Editing a minibinder against an Hpt domain protein

The target was the Hpt domain protein from Anatilimnocola.

Target sequence: MATIFDYAGSLRRMGNDRGLFQDMILLLREDAPEYLKVIHQSYHAQDYPSLKRAAHTLKGLVLNFGGTRATLAAVALESLANTAEKEPAEKTNIPAAIEELVAAVAELQAALAEHCDEGSSAAPSLPQGSHKSEANKS

Starting binder: MDEEDREILKEFLEKVASNEKFTDEDVEEYAKDKSDNEALSMALDLMVRLVRFMGKHGKKPDKEIILKFMEEFMEEVEKLEKKLKQ

Predicted structure:
């Protein structure tokens, strides 16, 4: 699998503190959905300043991990939002940039899950397989 | 990163650790008031989010580790900026 993020570099920047590294993973999991939601809502409301700000925030969160695809996607969206903020007619590429950012963040999150303690971040809120076990259990 | 930037990071961490409420706009204004440095601005934003996350989850931030992390992060922002100019 190609390197989706820089594990060793990211951990080193955090002083090799695995607890802090896990906290940053969990922070991204908590915040990314909300900023992606703001990005979608801001685009549909033609609120390009808010779109730009949300993309800027995601850029920082994903850059921390050295996630090149996600970082460049956030940079691209931020740049398009900045242009549309100044010249609203220049918005044609924003939907595609949002879709790329969504995909890149999802890819990053999947890769980060391989480096996270499973009990805090990976599973749905329901016990794994409770209704997929098809009542095998109770 | 210069010594002024380091002092700004340190001062801001003390403010955030004391549970002052900052909006995203407040962070941007604080960074602009102290410096036009994009890397500093991004580091301040990341610091706020990390410290708030730790506080929400009952964790006490190690200020020395966080400050060094932010300094290293600023270097990554500067590397990104250089790549984007090429």
């Amino acid at each position: 699998m190609a390197t989706i993020f820089d594990y060793a570099g990211s951990l080193r920047r955090m002083g090799n503190d695995r607890g802090l590294f896990q906290d940053m993973i969990l922070l991204l999991r908590e915040d990314a959905p909300e900023y992606l939601k703001v990005i979608h809502q801001s685009y549909h409301a033609q609120d390009y300043p808010s779109l730009k700000r949300a993309a800027h925030t995601l850029k920082g969160l994903v850059l921390n991990f050295g996630g090149t695809r996600a970082t460049l996607a956030a940079v691209a969206l931020e740049s398009l939002a900045n242009t549309a903020e100044k010249e609203p007619a220049e918005k044609t590429n924003i939907p595609a940039a949002i879709e790329e950012l969504v995909a890149a963040v999802a890819e990053l999150q999947a890769a980060l899950a391989e480096h996270c303690d499973e009990g805090s971040s990976a599973a749905p809120s329901l016990p794994q397989g409770s209704h997929k076990s098809e009542a095998n259990k109770s | 990163m210069d010594e002024e930037d380091r002092e700004i990071l340190k001062e801001f961490l003390e403010k955030v650790a004391s549970n002052e409420k900052f909006t995203d706009e407040d962070v941007e204004e604080y960074a602009k008031d102290k410096s036009d440095n994009e890397a500093l601005s991004m580091a301040l934003d990341l610091m706020v989010r990390l410290v708030r996350f730790m506080g929400k989850h009952g964790k006490k931030p190690d200020k020395e580790i966080i400050l060094k992390f932010m300094e290293e992060f600023m270097e990554e922002v500067e590397k990104l900026e250089k790549k984007l100019k090429q």

Every structure and binding outcome here was computed, and none was measured.

We begin with p.Arg49Tyr/p.Phe53Tyr/p.Phe73Tyr, which in the model appeared to leave the binder worse at binding. In binder helix 3, Arg49 had hydrogen-bonded to the target's Tyr35 and rested against Thr57; tyrosine did neither. Tyr53 gave up the target's Leu26 and Glu30. In helix 4, Tyr73 added a hydrogen bond to the target's Gly60 backbone, but the helix 3 losses may have outweighed it. The starting design remained the incumbent.

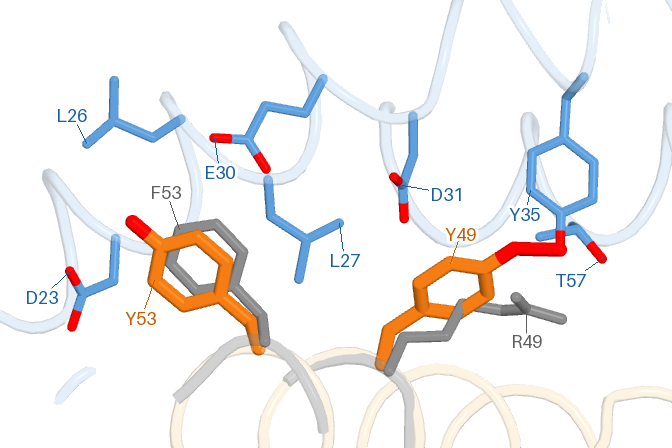
The p.Arg49Tyr/p.Phe53Tyr edits, with old side chains gray, new ones orange, and target residues including Leu27, Glu30 and Tyr35 blue. Each close-up shows one of several predicted models, with close polar atoms joined by dashes; some don't hold up in repeat predictions, and the text doesn't count them.

With p.Lys56Ile/p.Phe73Tyr/p.Glu76Phe, the binder was predicted to bind much as before. Ile56 could not keep lysine's salt bridge to the target's Glu30. Phe76, in helix 4, traded a salt bridge with the target's Arg13 for packing against Arg13 and Leu63, and Tyr73 again bonded to the Gly60 backbone. Gains and losses perhaps cancelled, and the incumbent stayed.

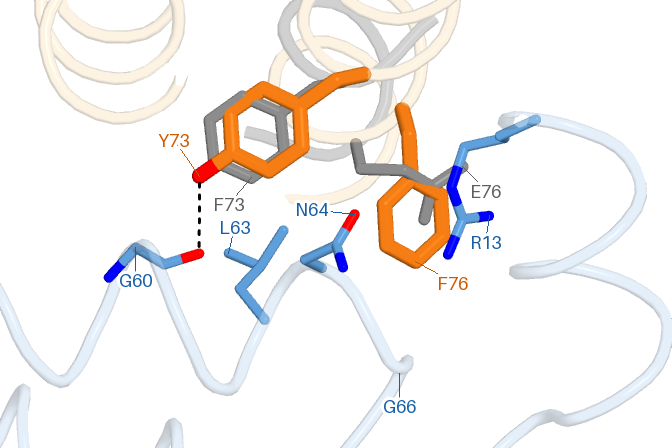
The p.Phe73Tyr/p.Glu76Phe edits near the target's Arg13, Gly60, Leu63 and Asn64.

Once p.Glu76Phe was introduced alone, the design became a far weaker binder by prediction, and was dropped. Glu76 had paired with the target's Arg13, and the variant could not be placed reliably on the target. Losing that charge pair may have mattered, but the previous variant had tolerated the same edit, so its effect seemed to depend on context.

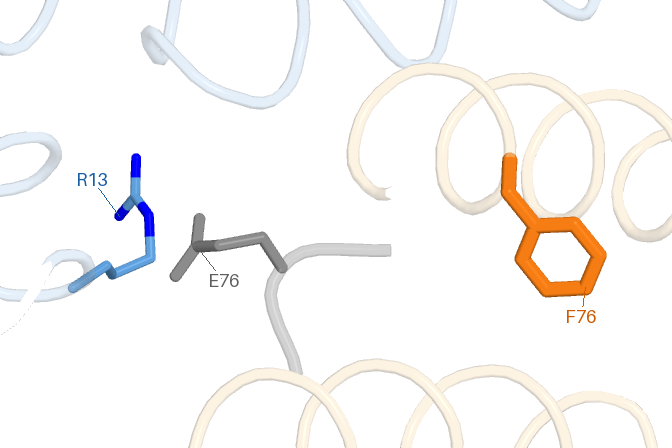
The p.Glu76Phe variant laid onto the earlier design's pose, beside the target's Arg13.

Compared with the incumbent, the binder carrying p.Arg52Gln showed essentially no change in predicted affinity. Neither side chain at this helix 3 position made lasting contact with the target. Nearby, binder Leu46 and Arg49 slipped off the target's Met24 and Leu27, respectively, at no evident cost. The edit was not kept.

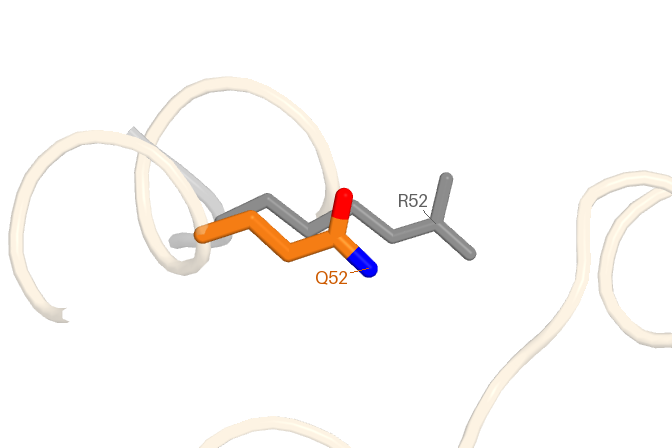
The p.Arg52Gln edit, with no target residue near enough to draw.

Next came p.Asp45Leu/p.Phe73Val/p.Met74Phe; modelled binding held steady. Binder position 45 only brushed the target before and after, and position 74 stayed clear of it. Phe73 had lain against the target's Gly60, Leu63 and Asn64, whereas the smaller valine just grazed Asn64. Binder Met42 picked up Gly60, possibly compensating. The incumbent stood.

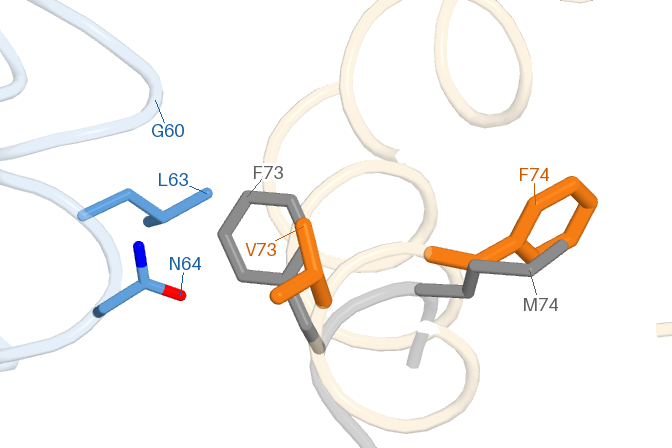
The p.Phe73Val/p.Met74Phe edits near the target's Gly60, Leu63 and Asn64.

With p.His57Asp/p.Glu76Lys/p.Leu84Lys in place, the binder underperformed the incumbent in the prediction. Each edit put a charge beside a like charge on the target: Asp57 near Asp23, Lys76 near Arg13, and Lys84 near Lys59. The hydrogen bond from binder His57 to the target's Glu30 also vanished, as did the Arg13 salt bridge. Repulsion was a plausible cause, though no single edit could be blamed.

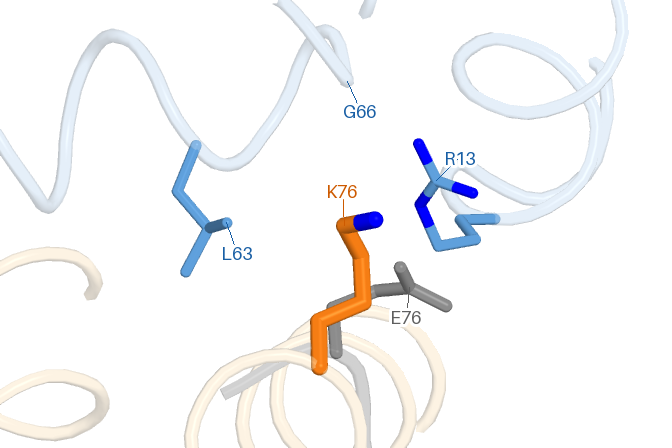
The p.Glu76Lys edit near the target's Arg13 and Leu63.

In the model, p.Met54Tyr/p.Glu76Phe/p.Leu80Phe appeared to leave the binder better at binding. In helix 3, Met54 had hardly reached the target's Asp23, while tyrosine packed against it and offered its carboxylate a hydrogen bond. In helix 4, Phe76 lay against the target's Arg13 and Leu63, and Phe80 kept leucine's partners, Leu63 and Thr71. Neighbouring rings may have covered this largely nonpolar patch better. Binder Asp45 also gained a hydrogen bond to the target's Thr57. The credit belonged to the combination, which became the incumbent.

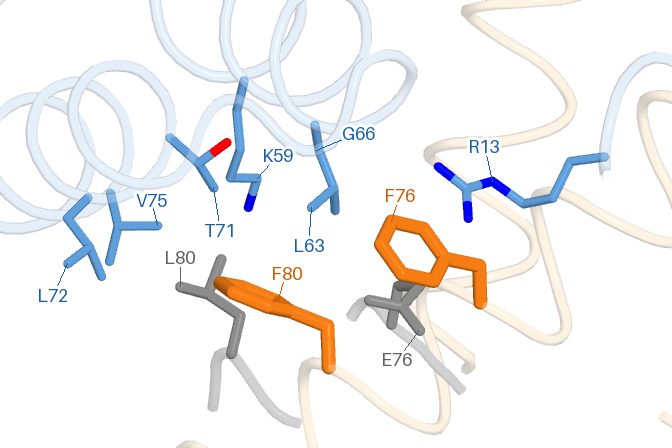
The p.Glu76Phe/p.Leu80Phe edits near the target's Arg13, Leu63, Thr71 and Val75.

With p.Met42Gln/p.Ile65Lys/p.Phe76Leu, the binder was expected to bind about as avidly as the incumbent. Gln42, in helix 3, exchanged packing on the target's Lys59 for hydrogen bonding to His56. Lys65, in helix 4, formed a salt bridge with the target's Asp17, which isoleucine had only skimmed. Leu76 retained the target's Arg13 and Leu63, suggesting that a ring was not essential there. None was carried forward.

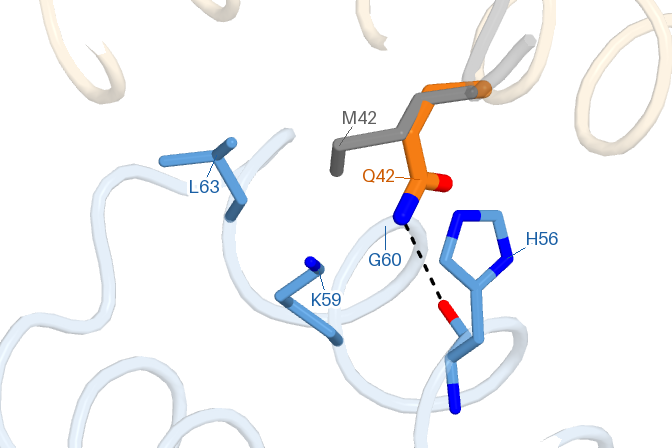
The p.Met42Gln edit near the target's His56 and Lys59.

Once p.Ser41Tyr was introduced, the design became a tighter binder by prediction. Serine, in helix 3, had scarcely touched the target's His56; the longer, aromatic tyrosine packed against it. This was a lone edit, so the gain could be assigned to it, probably through that added packing. The variant became the incumbent.

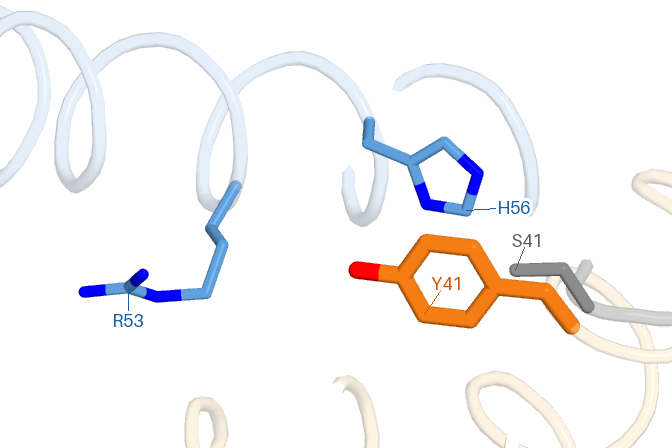
The p.Ser41Tyr edit near the target's Arg53 and His56.

Against this incumbent, the binder carrying p.Leu46Ile/p.Phe69Leu/p.Val77Ile showed a large loss of predicted affinity. Ile46 in helix 3 and Leu69 in helix 4 both let go of the target's Met24 and Asn64, although Ile77 reached Leu63. Binder Glu38 also lost its bonds to the target's His56 and Lys59. Uncovering the same patch from both helices may have been too costly.

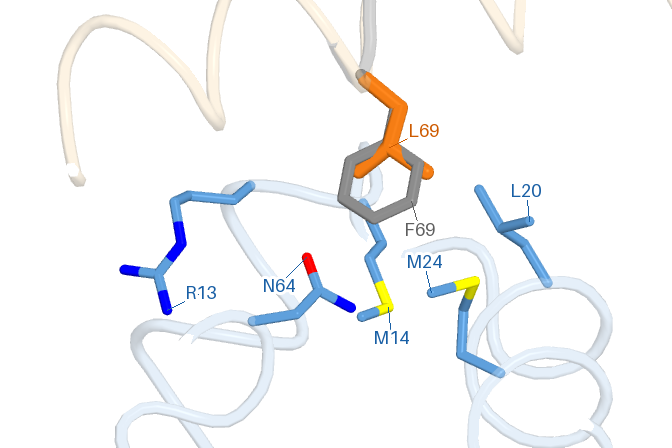
The p.Phe69Leu edit near the target's Met14, Leu20, Met24 and Asn64.

Then came p.Asn19Gly/p.Lys59Ile/p.Val77Phe; binding held steady, per the model. Binder loop position 19 stayed away from the target. In another loop, Ile59 gave up lysine's salt bridge to the target's Asp23, while Phe77 settled against Leu63, which valine had only brushed. The bridge seemed dispensable in this combination, and the incumbent stayed.

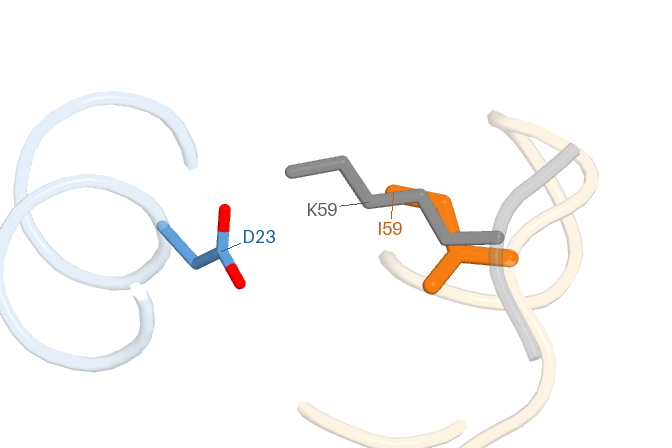
The p.Lys59Ile edit beside the target's Asp23.

With p.Asp45Ser/p.Arg49Gln/p.Leu50Arg in place, the binder was predicted to fall short of the incumbent. Along helix 3, Ser45 lost aspartate's hydrogen bond to the target's Thr57, and Gln49 kept the bond to Tyr35 but no longer packed against it. Leu50 had nestled among the target's Leu20, Met24 and Leu27; arginine held only Met24. A charge probably suited that greasy surface poorly, though the edits were not separated.

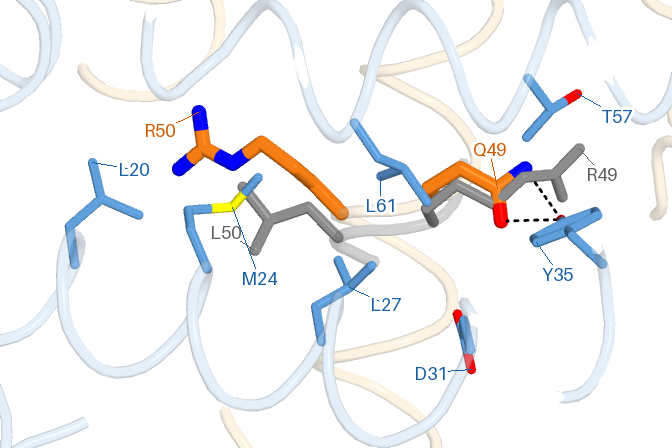
The p.Arg49Gln/p.Leu50Arg edits near the target's Leu20, Met24, Leu27 and Tyr35.

In the model, p.Thr23Ser/p.Lys56Arg/p.Val77Phe left the binder apparently no better or worse. Binder loop position 23 remained out of contact. Arg56 extended lysine's pairing with the target's Glu30 to Asp31, and Phe77 again met Leu63. Meanwhile binder Leu46 lost the target's Met24 and Asn64, perhaps offsetting those gains. Nothing was kept.

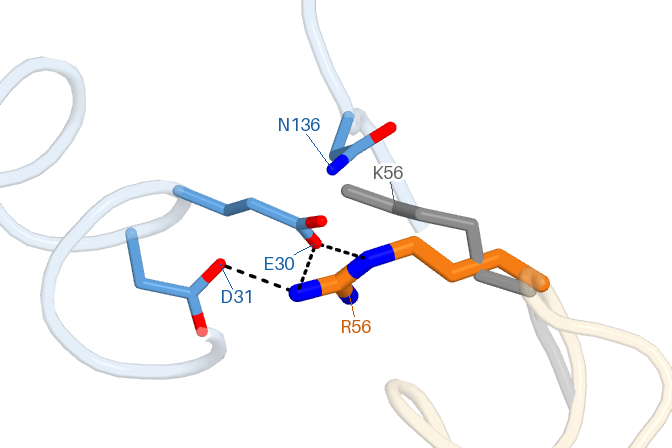
The p.Lys56Arg edit near the target's Glu30 and Asp31.

With p.Leu50Met/p.Ile65Ala/p.Phe73Tyr, the binder was expected to bind about as before. Like arginine earlier, Met50 held only the target's Met24, but it brought no charge, which may explain why it was tolerated. Ala65 gave up only glancing contacts, and Tyr73 once more bonded to the target's Gly60 backbone. The incumbent remained.

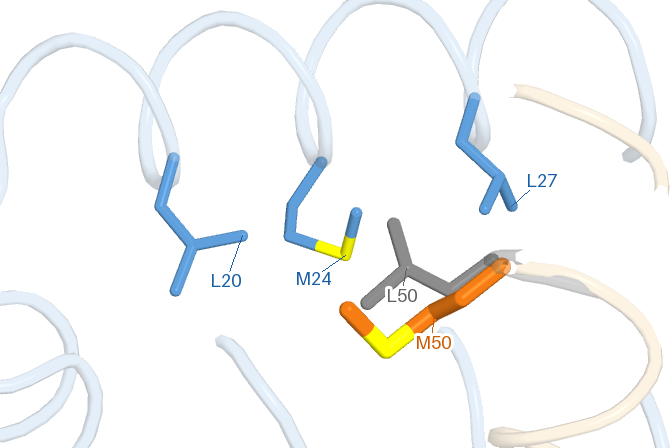
The p.Leu50Met edit near the target's Leu20, Met24 and Leu27.

Once p.Glu38Asp/p.Phe69Leu/p.Glu72Gln was introduced, predicted binding was neither tighter nor weaker. Asp38, in helix 3, preserved the bonds to the target's His56 and Lys59 and was no longer close to its negative Glu78. Gln72 still lay against the target's Arg13. Leu69 again lost the target's Met24 and Asn64, so that edit alone was unlikely to explain the earlier large drop. These edits were left behind.

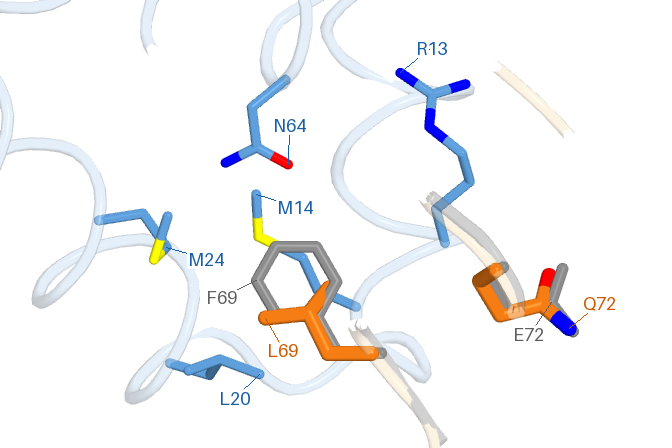
The p.Phe69Leu/p.Glu72Gln edits near the target's Arg13, Met14, Met24 and Asn64.

Compared with the incumbent, the binder carrying p.Phe53Ile/p.Phe69Trp/p.Phe80Tyr showed a steep loss of predicted affinity. Phe53 had spanned the target's Asp23, Leu26, Leu27 and Glu30; isoleucine kept only Leu27. The bulkier Trp69 gained the target's Arg13 and a hydrogen bond to Asn64 but lost Leu20, and Tyr80 lost Val75. Binder Glu28 also parted from the target's Arg53. Altered shapes may have unsettled the fit, with the blame unresolved.

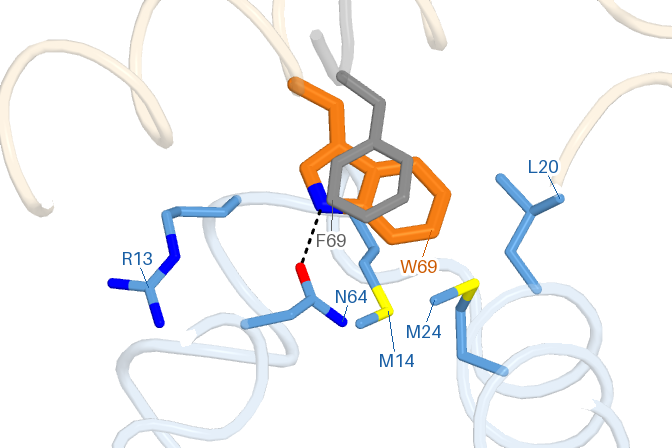
The p.Phe69Trp edit near the target's Arg13, Leu20, Met24 and Asn64.

The best design overall thus carried p.Ser41Tyr/p.Met54Tyr/p.Glu76Phe/p.Leu80Phe. It was predicted to bind far better than the start, with a confidently modelled interface.

Final binder: MDEEDREILKEFLEKVASNEKFTDEDVEEYAKDKSDNEALYMALDLMVRLVRFYGKHGKKPDKEIILKFMEEFMEFVEKFEKKLKQ

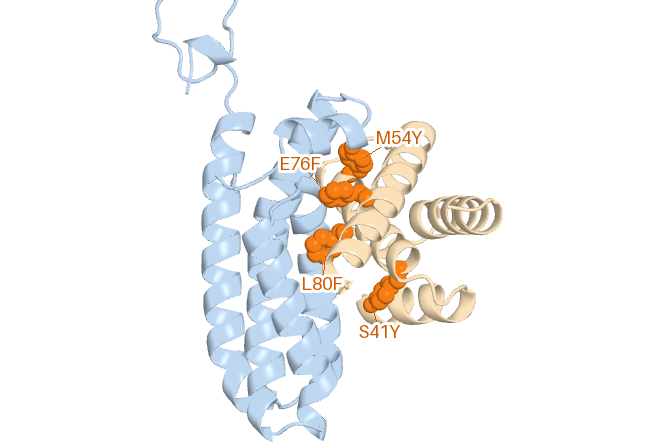
The final complex, with the target pale blue, the binder pale orange, and side chains changed from the start as orange spheres.

So what did this target want? The predictions favored a nonpolar centre on binder helices 3 and 4: Leu46, Leu50, Phe53 and Phe69 over the target's Met14, Leu20, Met24 and Leu27, and hydrophobic side chains at 76 and 80 over its Leu63. They favored tyrosine at binder position 41 against the target's His56, the clearest single gain, and, as part of a combination, tyrosine at 54 bonding to its Asp23.

Around that centre, they favored matched polar partners: an acid at binder position 38 for the target's His56 and Lys59, Asp45 for its Thr57, Arg49 for its Tyr35, and His57 with a basic residue at 56 for its Glu30. Extra salt bridges and hydrogen bonds did not reliably help. The predictions argued against facing like charges, putting a charge at binder position 50, replacing Phe53 while reshaping other central residues, and installing Phe76 on its own.